Interviewer: What surface of the target does this binder cover?

Designer: A stretch of helices, strands and loops on large ribosomal subunit protein uL24 from Sulfurisphaera tokodaii, where lysines and arginines mingle with leucines and tyrosines. Against it lies a helical minibinder of 70 residues. Every structure and binding effect here comes from computation, not experiment.

Interviewer: The target sequence is MVSHKPSKQRLLLYNLPKHQRHKLLTAKLSKELQQQYGIKRLAIRKGDTVKVMRGDKDVLNFEGKVVEVNRKTGRIAIEGLTRKKADGTPVYRWIHASKVIITKLDLSDAKRKEIIERKRKAREEYLKKKEQTTEAK

The starting binder is QSYEEMMYELIELMKENPDIDLDLAMDMAEDLAEEMGDTERAEELLDFARNIYEYKYETYQAYLDSLASQ

The two are predicted to dock like this:
């Protein structure tokens, strides 16, 4: 006997662990970059320019070049966005990738261009399949 | 009820496209939320897409199937 009780399945879907969500370097592209490259999201790399879209008032709307990324925490360091430790030493204010958008891409790595093209094609195929599903034949 | 249908549709789309990456999965979730007019649940659906992607389809589907057999 197979149970298809929606409430059980819904509870399981809602109660999945959340701790795995914080380790991503994926950020949305600016609208201009989305139109230019045909993708909505991309993993941030060192050398990209980003803008903080969420966060405390003192970091909100800050725009600058990414100088470091931490793949284990999903956080980035932006040039000029620092705080001081108790001994006066300046350290970067690490910002989670989900709080920023990418406004300029560093395309010095040719492999990144190949990755972007692959993602563009995959999204194009997804959109074509979705269009076919919604059309009557 | 419609949010639950979006979650199942997203699972099926991800299964049909095994080469997709997390970025595209999150795009699919966002597109579904917009189509249903439920922008308030969009962040929940994005979180769901991440969870399903990280648990891997086959393992997560087997888990759901095991619950349905209870």
């Amino acid at each position: 006997m197979v149970s298809h009780k929606p409430s059980k399945q819904r509870l399981l879907l809602y109660n999945l662990p959340k701790h795995q969500r914080h380790k991503l370097l994926t950020a949305k592209l600016s609208k201009e970059l989305q139109q230019q490259y045909g993708i909505k999201r991309l993993a941030i790399r060192k050398g990209d320019t980003v803008k903080v879209m969420r966060g405390d008032k003192d970091v909100l709307n800050f725009e600058g070049k990414v100088v470091e990324v931490n793949r284990k925490t999903g956080r980035i360091a932006i040039e000029g966005l620092t705080r001081k430790k108790a001994d006066g030493t300046p350290v970067y204010r690490w910002i989670h990738a989900s709080k920023v958008i990418i406004t300029k891409l560093d395309l010095s790595d040719a492999k990144r261009k190949e990755i972007i093209e692959r993602k563009r094609k995959a999204r194009e195929e997804y959109l074509k399949k979705k269009e076919q599903t919604t059309e009557a034949k | 009820q419609s949010y639950e249908e979006m979650m199942y549709e997203l699972i099926e789309l991800m299964k049909e496209n095994p080469d997709i990456d997390l970025d595209l999965a999150m795009d699919m979730a966002e597109d579904l939320a917009e189509e249903m007019g439920d922008t308030e649940r969009a962040e929940e659906l994005l979180d769901f897409a991440r969870n399903i992607y990280e648990y891997k389809y086959e393992t997560y589907q087997a888990y759901l199937d095991s619950l349905a057999s209870q």

Is the interaction likely to be reinforced by Y3V+E4Y?

Designer: No, it's likely left about as is. In the binder's first helix, Tyr3 rests on target Tyr14, and Glu4 on target Pro6. The edited binder can't be placed reliably, so contacts don't explain the result. The starting design remains the template, our best so far.

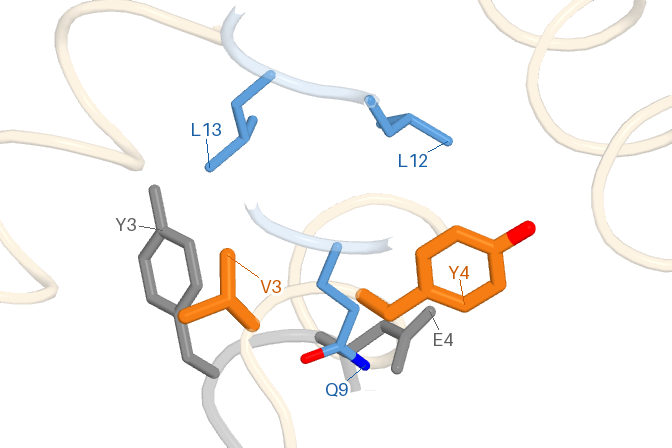
Y3V+E4Y near target Gln9, Leu12 and Leu13, with the old binder laid onto the new pose, old side chains gray, new ones orange and target residues blue. In every panel, a dashed line is a polar contact in that particular model; the description keeps to bonds found in a majority of the models.

Interviewer: Is binding impaired by Y55H+T59Y?

Designer: No, it's predicted to be preserved. Binder Tyr55, in the loop before the fourth helix, lies against target Leu16 and Pro17, while Thr59, within that helix, has no lasting contact. The new pose is too uncertain to say what their replacements touch. The template stays.

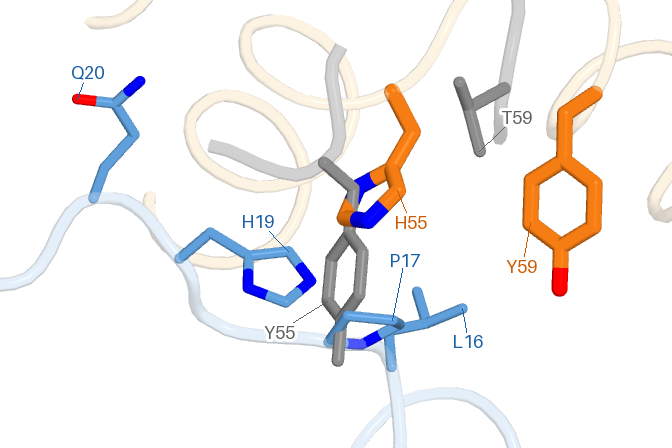
Y55H+T59Y beside target Leu16, Pro17, His19 and Gln20.

Interviewer: Which direction does binding move with L46E+Y55H+T59Y?

Designer: Upward, in the prediction. Leu46, in the binder's third helix, only grazes target Arg41, whereas Glu46 forms a salt bridge with it. Binder His55 and Tyr59 make no steady contact. The pose shifts, pairing binder Glu43 with target Arg54 but costing bridges to target Arg123 and Lys130. Since the other two edits are neutral without it, L46E seems to make the difference, probably by giving a positive side chain a negative partner. All three enter the template.

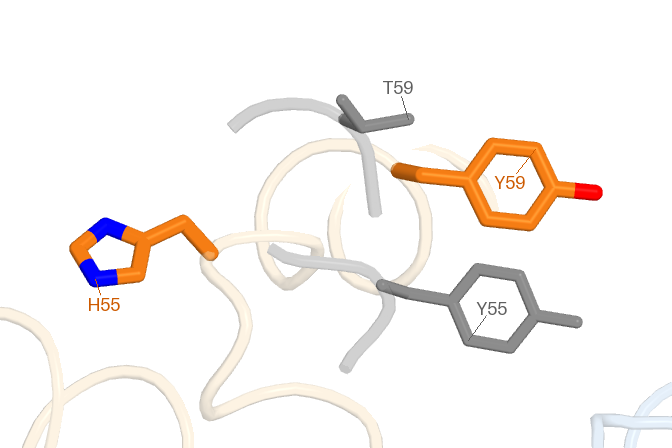
Y55H+T59Y, with the old binder laid onto the new pose and no target residue near enough to draw.

Interviewer: Give a verdict on L32I+N51D: tighter, looser or the same?

Designer: Tighter, as modelled. Binder Asn51, in the third helix, just brushes target Pro17 and Lys18, while the similarly sized but charged Asp51 bridges to target Arg21. The pose moves, bringing binder His55 and Glu58 against target His19. Position 32, in the second helix, has no steady contact either way. The new charge pair is the likelier cause, though neither edit is tried alone. Both carry forward.

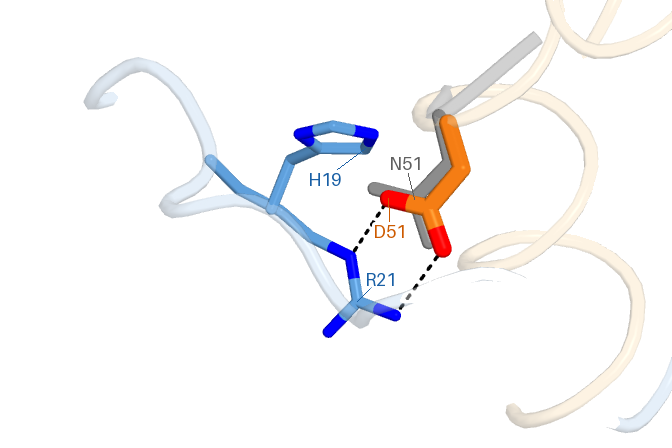
N51D near target His19 and Arg21, with the old binder superimposed on the new pose.

Interviewer: Is D47Q likely to reinforce the interaction?

Designer: No, it likely undermines it. Asp47, in the binder's third helix, lies against target Arg21 and forms a salt bridge with it. Neutral Gln47 merely skims target Gln20, and in the shifted pose binder Arg50 also comes off target Arg21. That suggests the negative charge matters here. The template keeps Asp47.

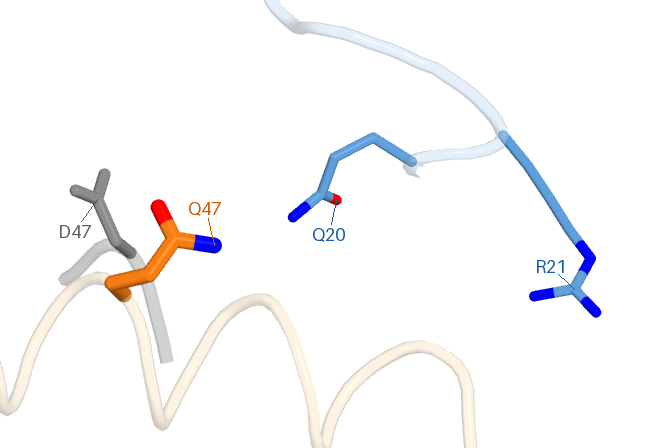
D47Q beside target Gln20 and Arg21.

Interviewer: Does D47E+D51E+Y59D impair binding?

Designer: No, predicted binding holds. Binder Glu47 and Glu51 both keep their bridges to target Arg21, and Glu51 also reaches target Lys18. Binder Asp59, however, gives up the tyrosine's packing against target Leu16 and His19, and the pose shifts. Longer acids seem acceptable at this patch, though gains and losses may be cancelling. The template is unchanged.

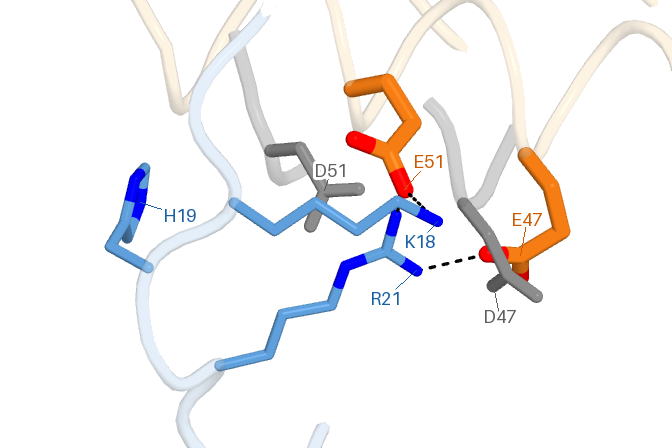
D47E+D51E with target Lys18, His19 and Arg21.

Interviewer: Which way does binding move with M28I?

Designer: Nowhere much; the prediction stays flat. Met28, in the binder's second helix, sits against target Tyr126, and so does isoleucine. Either hydrophobic side chain appears able to cover the ring, while contacts elsewhere come and go. Met28 stays.

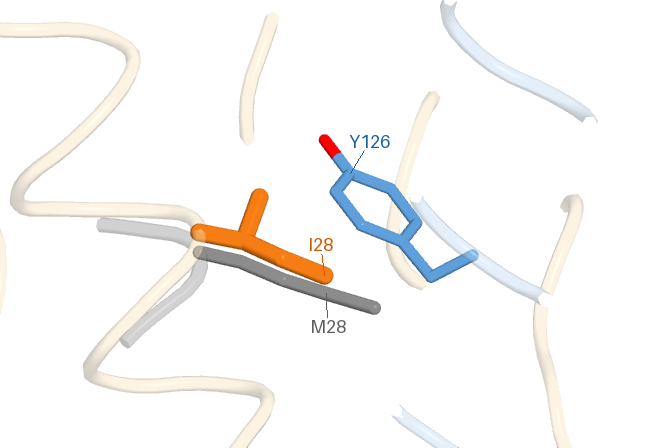
M28I next to target Tyr126.

Interviewer: Tighter, looser or the same with E4Y+L24Y?

Designer: Far looser, by the prediction. In the template, binder Glu4 touches target Tyr14, and Leu24, in the second helix, nestles among target Ala122, Arg123 and Tyr126. The variant has no trustworthy pose. E4Y is also part of the neutral first round, so suspicion falls on L24Y, whose ring may be too bulky for that spot. That comparison involves a different template, so it's only suggestive. Neither edit is kept.

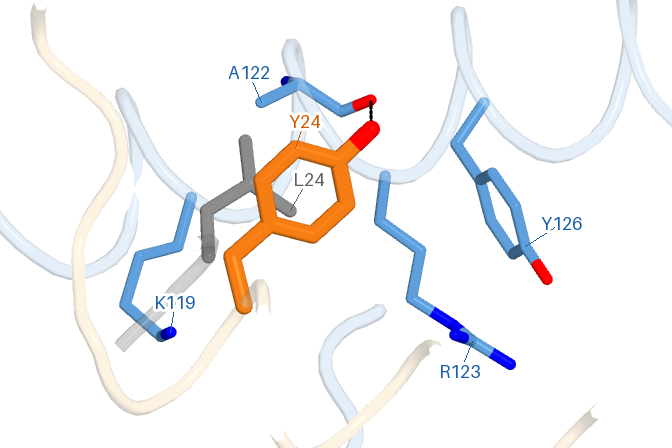
L24Y among target Lys119, Ala122, Arg123 and Tyr126.

Interviewer: Is the interaction likely to be reinforced by D21E?

Designer: No, it's likely undermined, and badly. Asp21, in the loop before the binder's second helix, bridges to target Lys119. Glu21 keeps that pairing and adds target Lys23 and Arg118. But the pose shifts: binder Asp23 loses its hydrogen bond to target Thr26 and its packing against target Arg41, and binder Leu24 leaves target Tyr126. Perhaps the longer side chain gains its bridges by pulling the helix out of place. Asp21 stays.

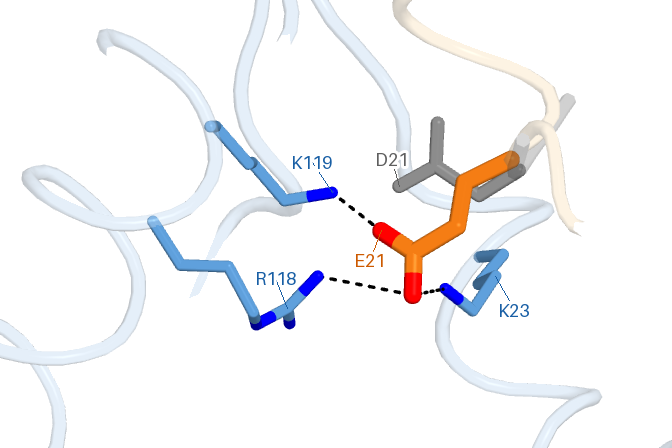
D21E with target Lys23, Arg118 and Lys119, the old binder overlaid on the new pose.

Interviewer: Is binding impaired by I32D+R50Q?

Designer: Yes, it's predicted to be severely impaired. Arg50, in the binder's third helix, sits near the like charge of target Arg21, yet it packs against that residue and target Leu24 and hydrogen-bonds to the backbone of target His22. Glutamine may not reach as far. Binder Ile32 has no steady target contact, but a charge there could disturb the binder's own fold. With no dependable pose and both edits made together, I can't separate the causes. Both are dropped.

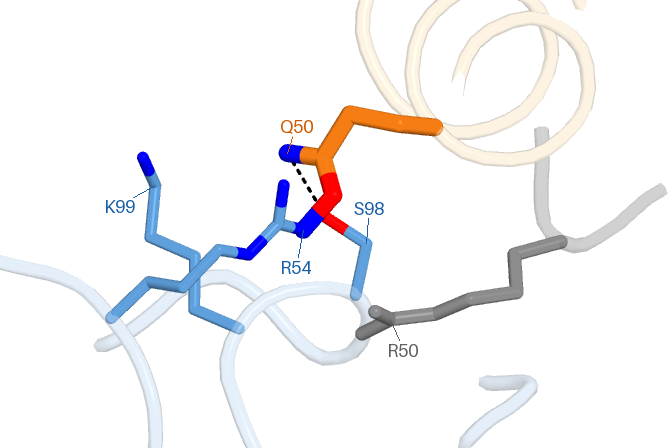
R50Q with target Arg54, Ser98 and Lys99, the old binder laid onto the new pose.

Interviewer: Where does binding go with E43Q?

Designer: Downward, as computed. Glu43, in the binder's third helix, forms a salt bridge with target Arg54, which Gln43 hardly contacts. The two side chains are nearly the same size, so the lost charge is the natural explanation. The template keeps Glu43.

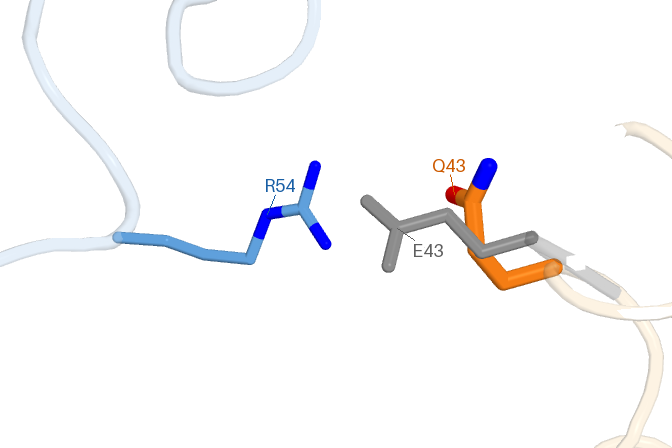
E43Q beside target Arg54.

Interviewer: What's your verdict on T39P+H55Y+Y59T?

Designer: About the same predicted binding. Position 39, in the binder's third helix, has no steady contact before or after. Binder His55 touches target His19; the restored Tyr55 does too, and also packs against target Pro17 and hydrogen-bonds to its backbone. Meanwhile binder Thr59 loses the tyrosine's contact with target Leu16 and His19. It looks like an even trade along one target loop, and the template stands.

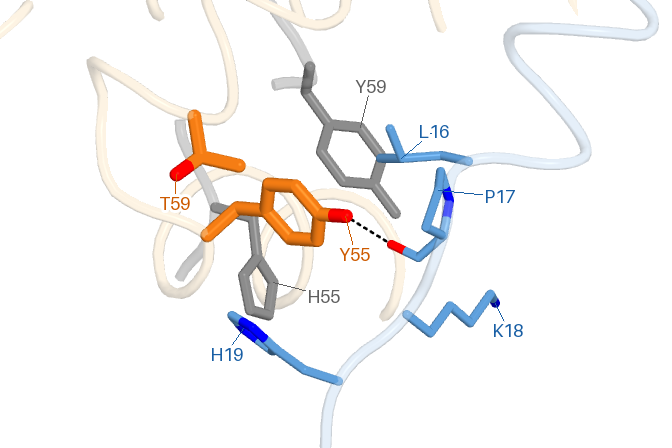
H55Y+Y59T along target Leu16, Pro17, Lys18 and His19.

Interviewer: Is L22I+E46Y+D47W likely to reinforce the interaction?

Designer: No, it likely weakens it greatly. Leu22, in the binder's second helix, only grazes target Leu24, but binder Glu46 and Asp47 bridge to target Arg41 and Arg21 respectively. Bulky, uncharged rings can't form those bridges. That reading fits the earlier rounds at both positions, although the new pose is unresolved and no single edit can be blamed. None carries forward.

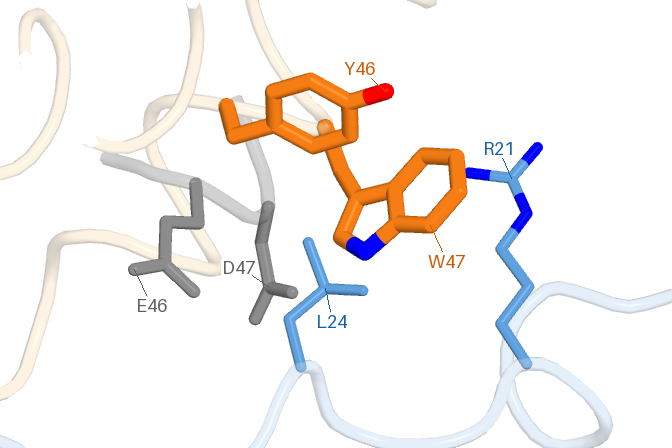
E46Y+D47W near target Arg21 and Leu24, with the old binder superimposed on the new pose.

Interviewer: Does I32E+D47Y+D65W impair binding?

Designer: Yes, heavily, according to the prediction. The binder again loses the acid at 47 that pairs with target Arg21, and again gains a charge at hydrophobic position 32. Asp65, in its fourth helix, has only a glancing contact with target Leu12 to lose. No reliable pose emerges, so any of the three could contribute. The template stays as it is.

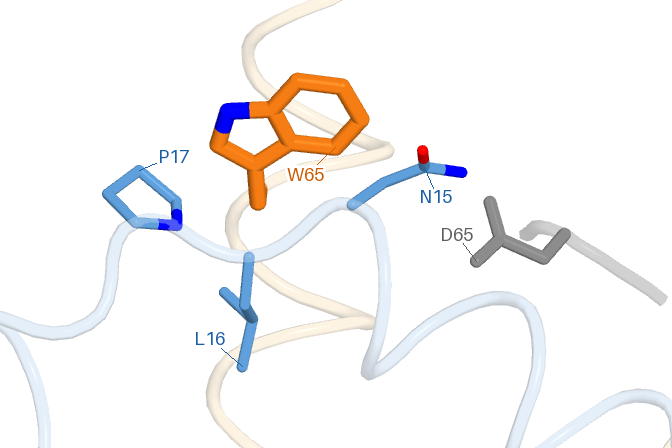
D65W near target Asn15, Leu16 and Pro17, with the old binder overlaid on the new pose.

Interviewer: Which direction does binding move with A29G?

Designer: Upward, as modelled. Neither alanine nor glycine at this position in the binder's second helix makes steady contact with the target. Elsewhere, binder Tyr63 gains packing against target Leu13. Glycine usually destabilizes a helix, and the local contacts don't explain the gain. The edit joins the template.

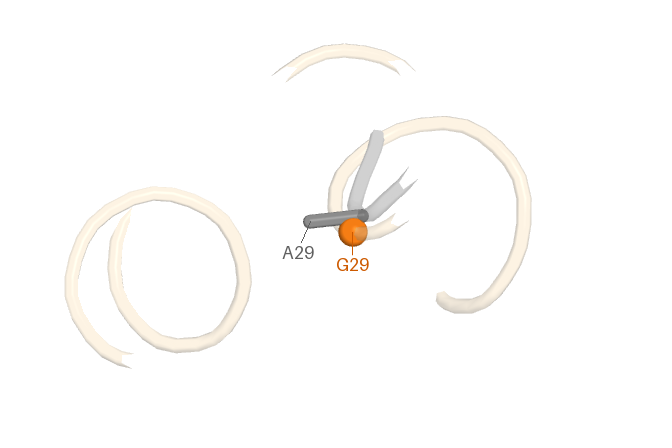
A29G, with no target residue close enough to draw.

Interviewer: Which design comes out best overall?

Designer: That one, carrying A29G+L32I+L46E+N51D+Y55H+T59Y. Its predicted binding is far better than the starting design's, with moderate confidence in the modelled interface.

Its sequence is QSYEEMMYELIELMKENPDIDLDLAMDMGEDIAEEMGDTERAEELEDFARDIYEHKYEYYQAYLDSLASQ

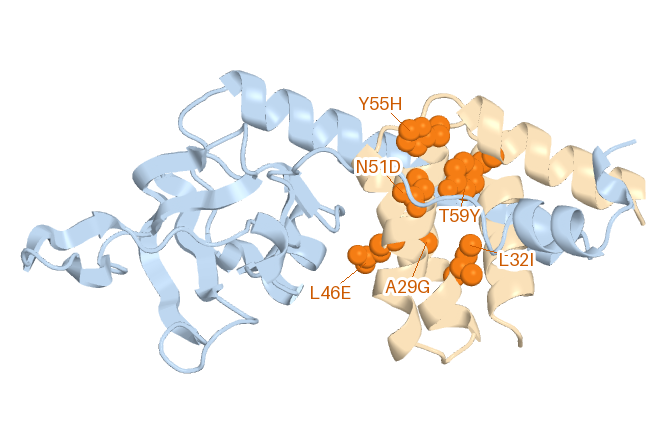
The whole final complex, with the target pale blue, the binder pale orange and side chains that differ from the start as orange spheres.

Interviewer: So what does this target want from a binder?

Designer: The predictions favor well-placed acids facing its arginines and lysines. On the binder's third helix, Glu43 pairs with target Arg54, Glu46 with target Arg41, and Asp51 with target Arg21. An acid is also favored at 47, although in the best design it only packs against that same arginine. Binder Asp21 and the second helix's Asp23, Asp27, Glu30, Asp31, Glu34 and Glu35 between them meet target Lys28, Lys40, Arg41, Lys119, Arg123 and Lys130.

Hydrophobic packing completes the interface. The binder's Leu24, with methionine or isoleucine at 28, covers target Tyr126, while its first helix and Tyr63 gather around target Leu13. Binder Arg50 holds the backbone of target His22, glycine is preferred to alanine at 29, and positions 55 and 59 appear tolerant.

The predictions argue against neutralizing binder positions 43 or 47, and against lengthening Asp21, even though that adds salt bridges. Less certainly, because those edits come in groups, they disfavor aromatic rings at 24, 46 or 47, an acid at 32, and glutamine at 50.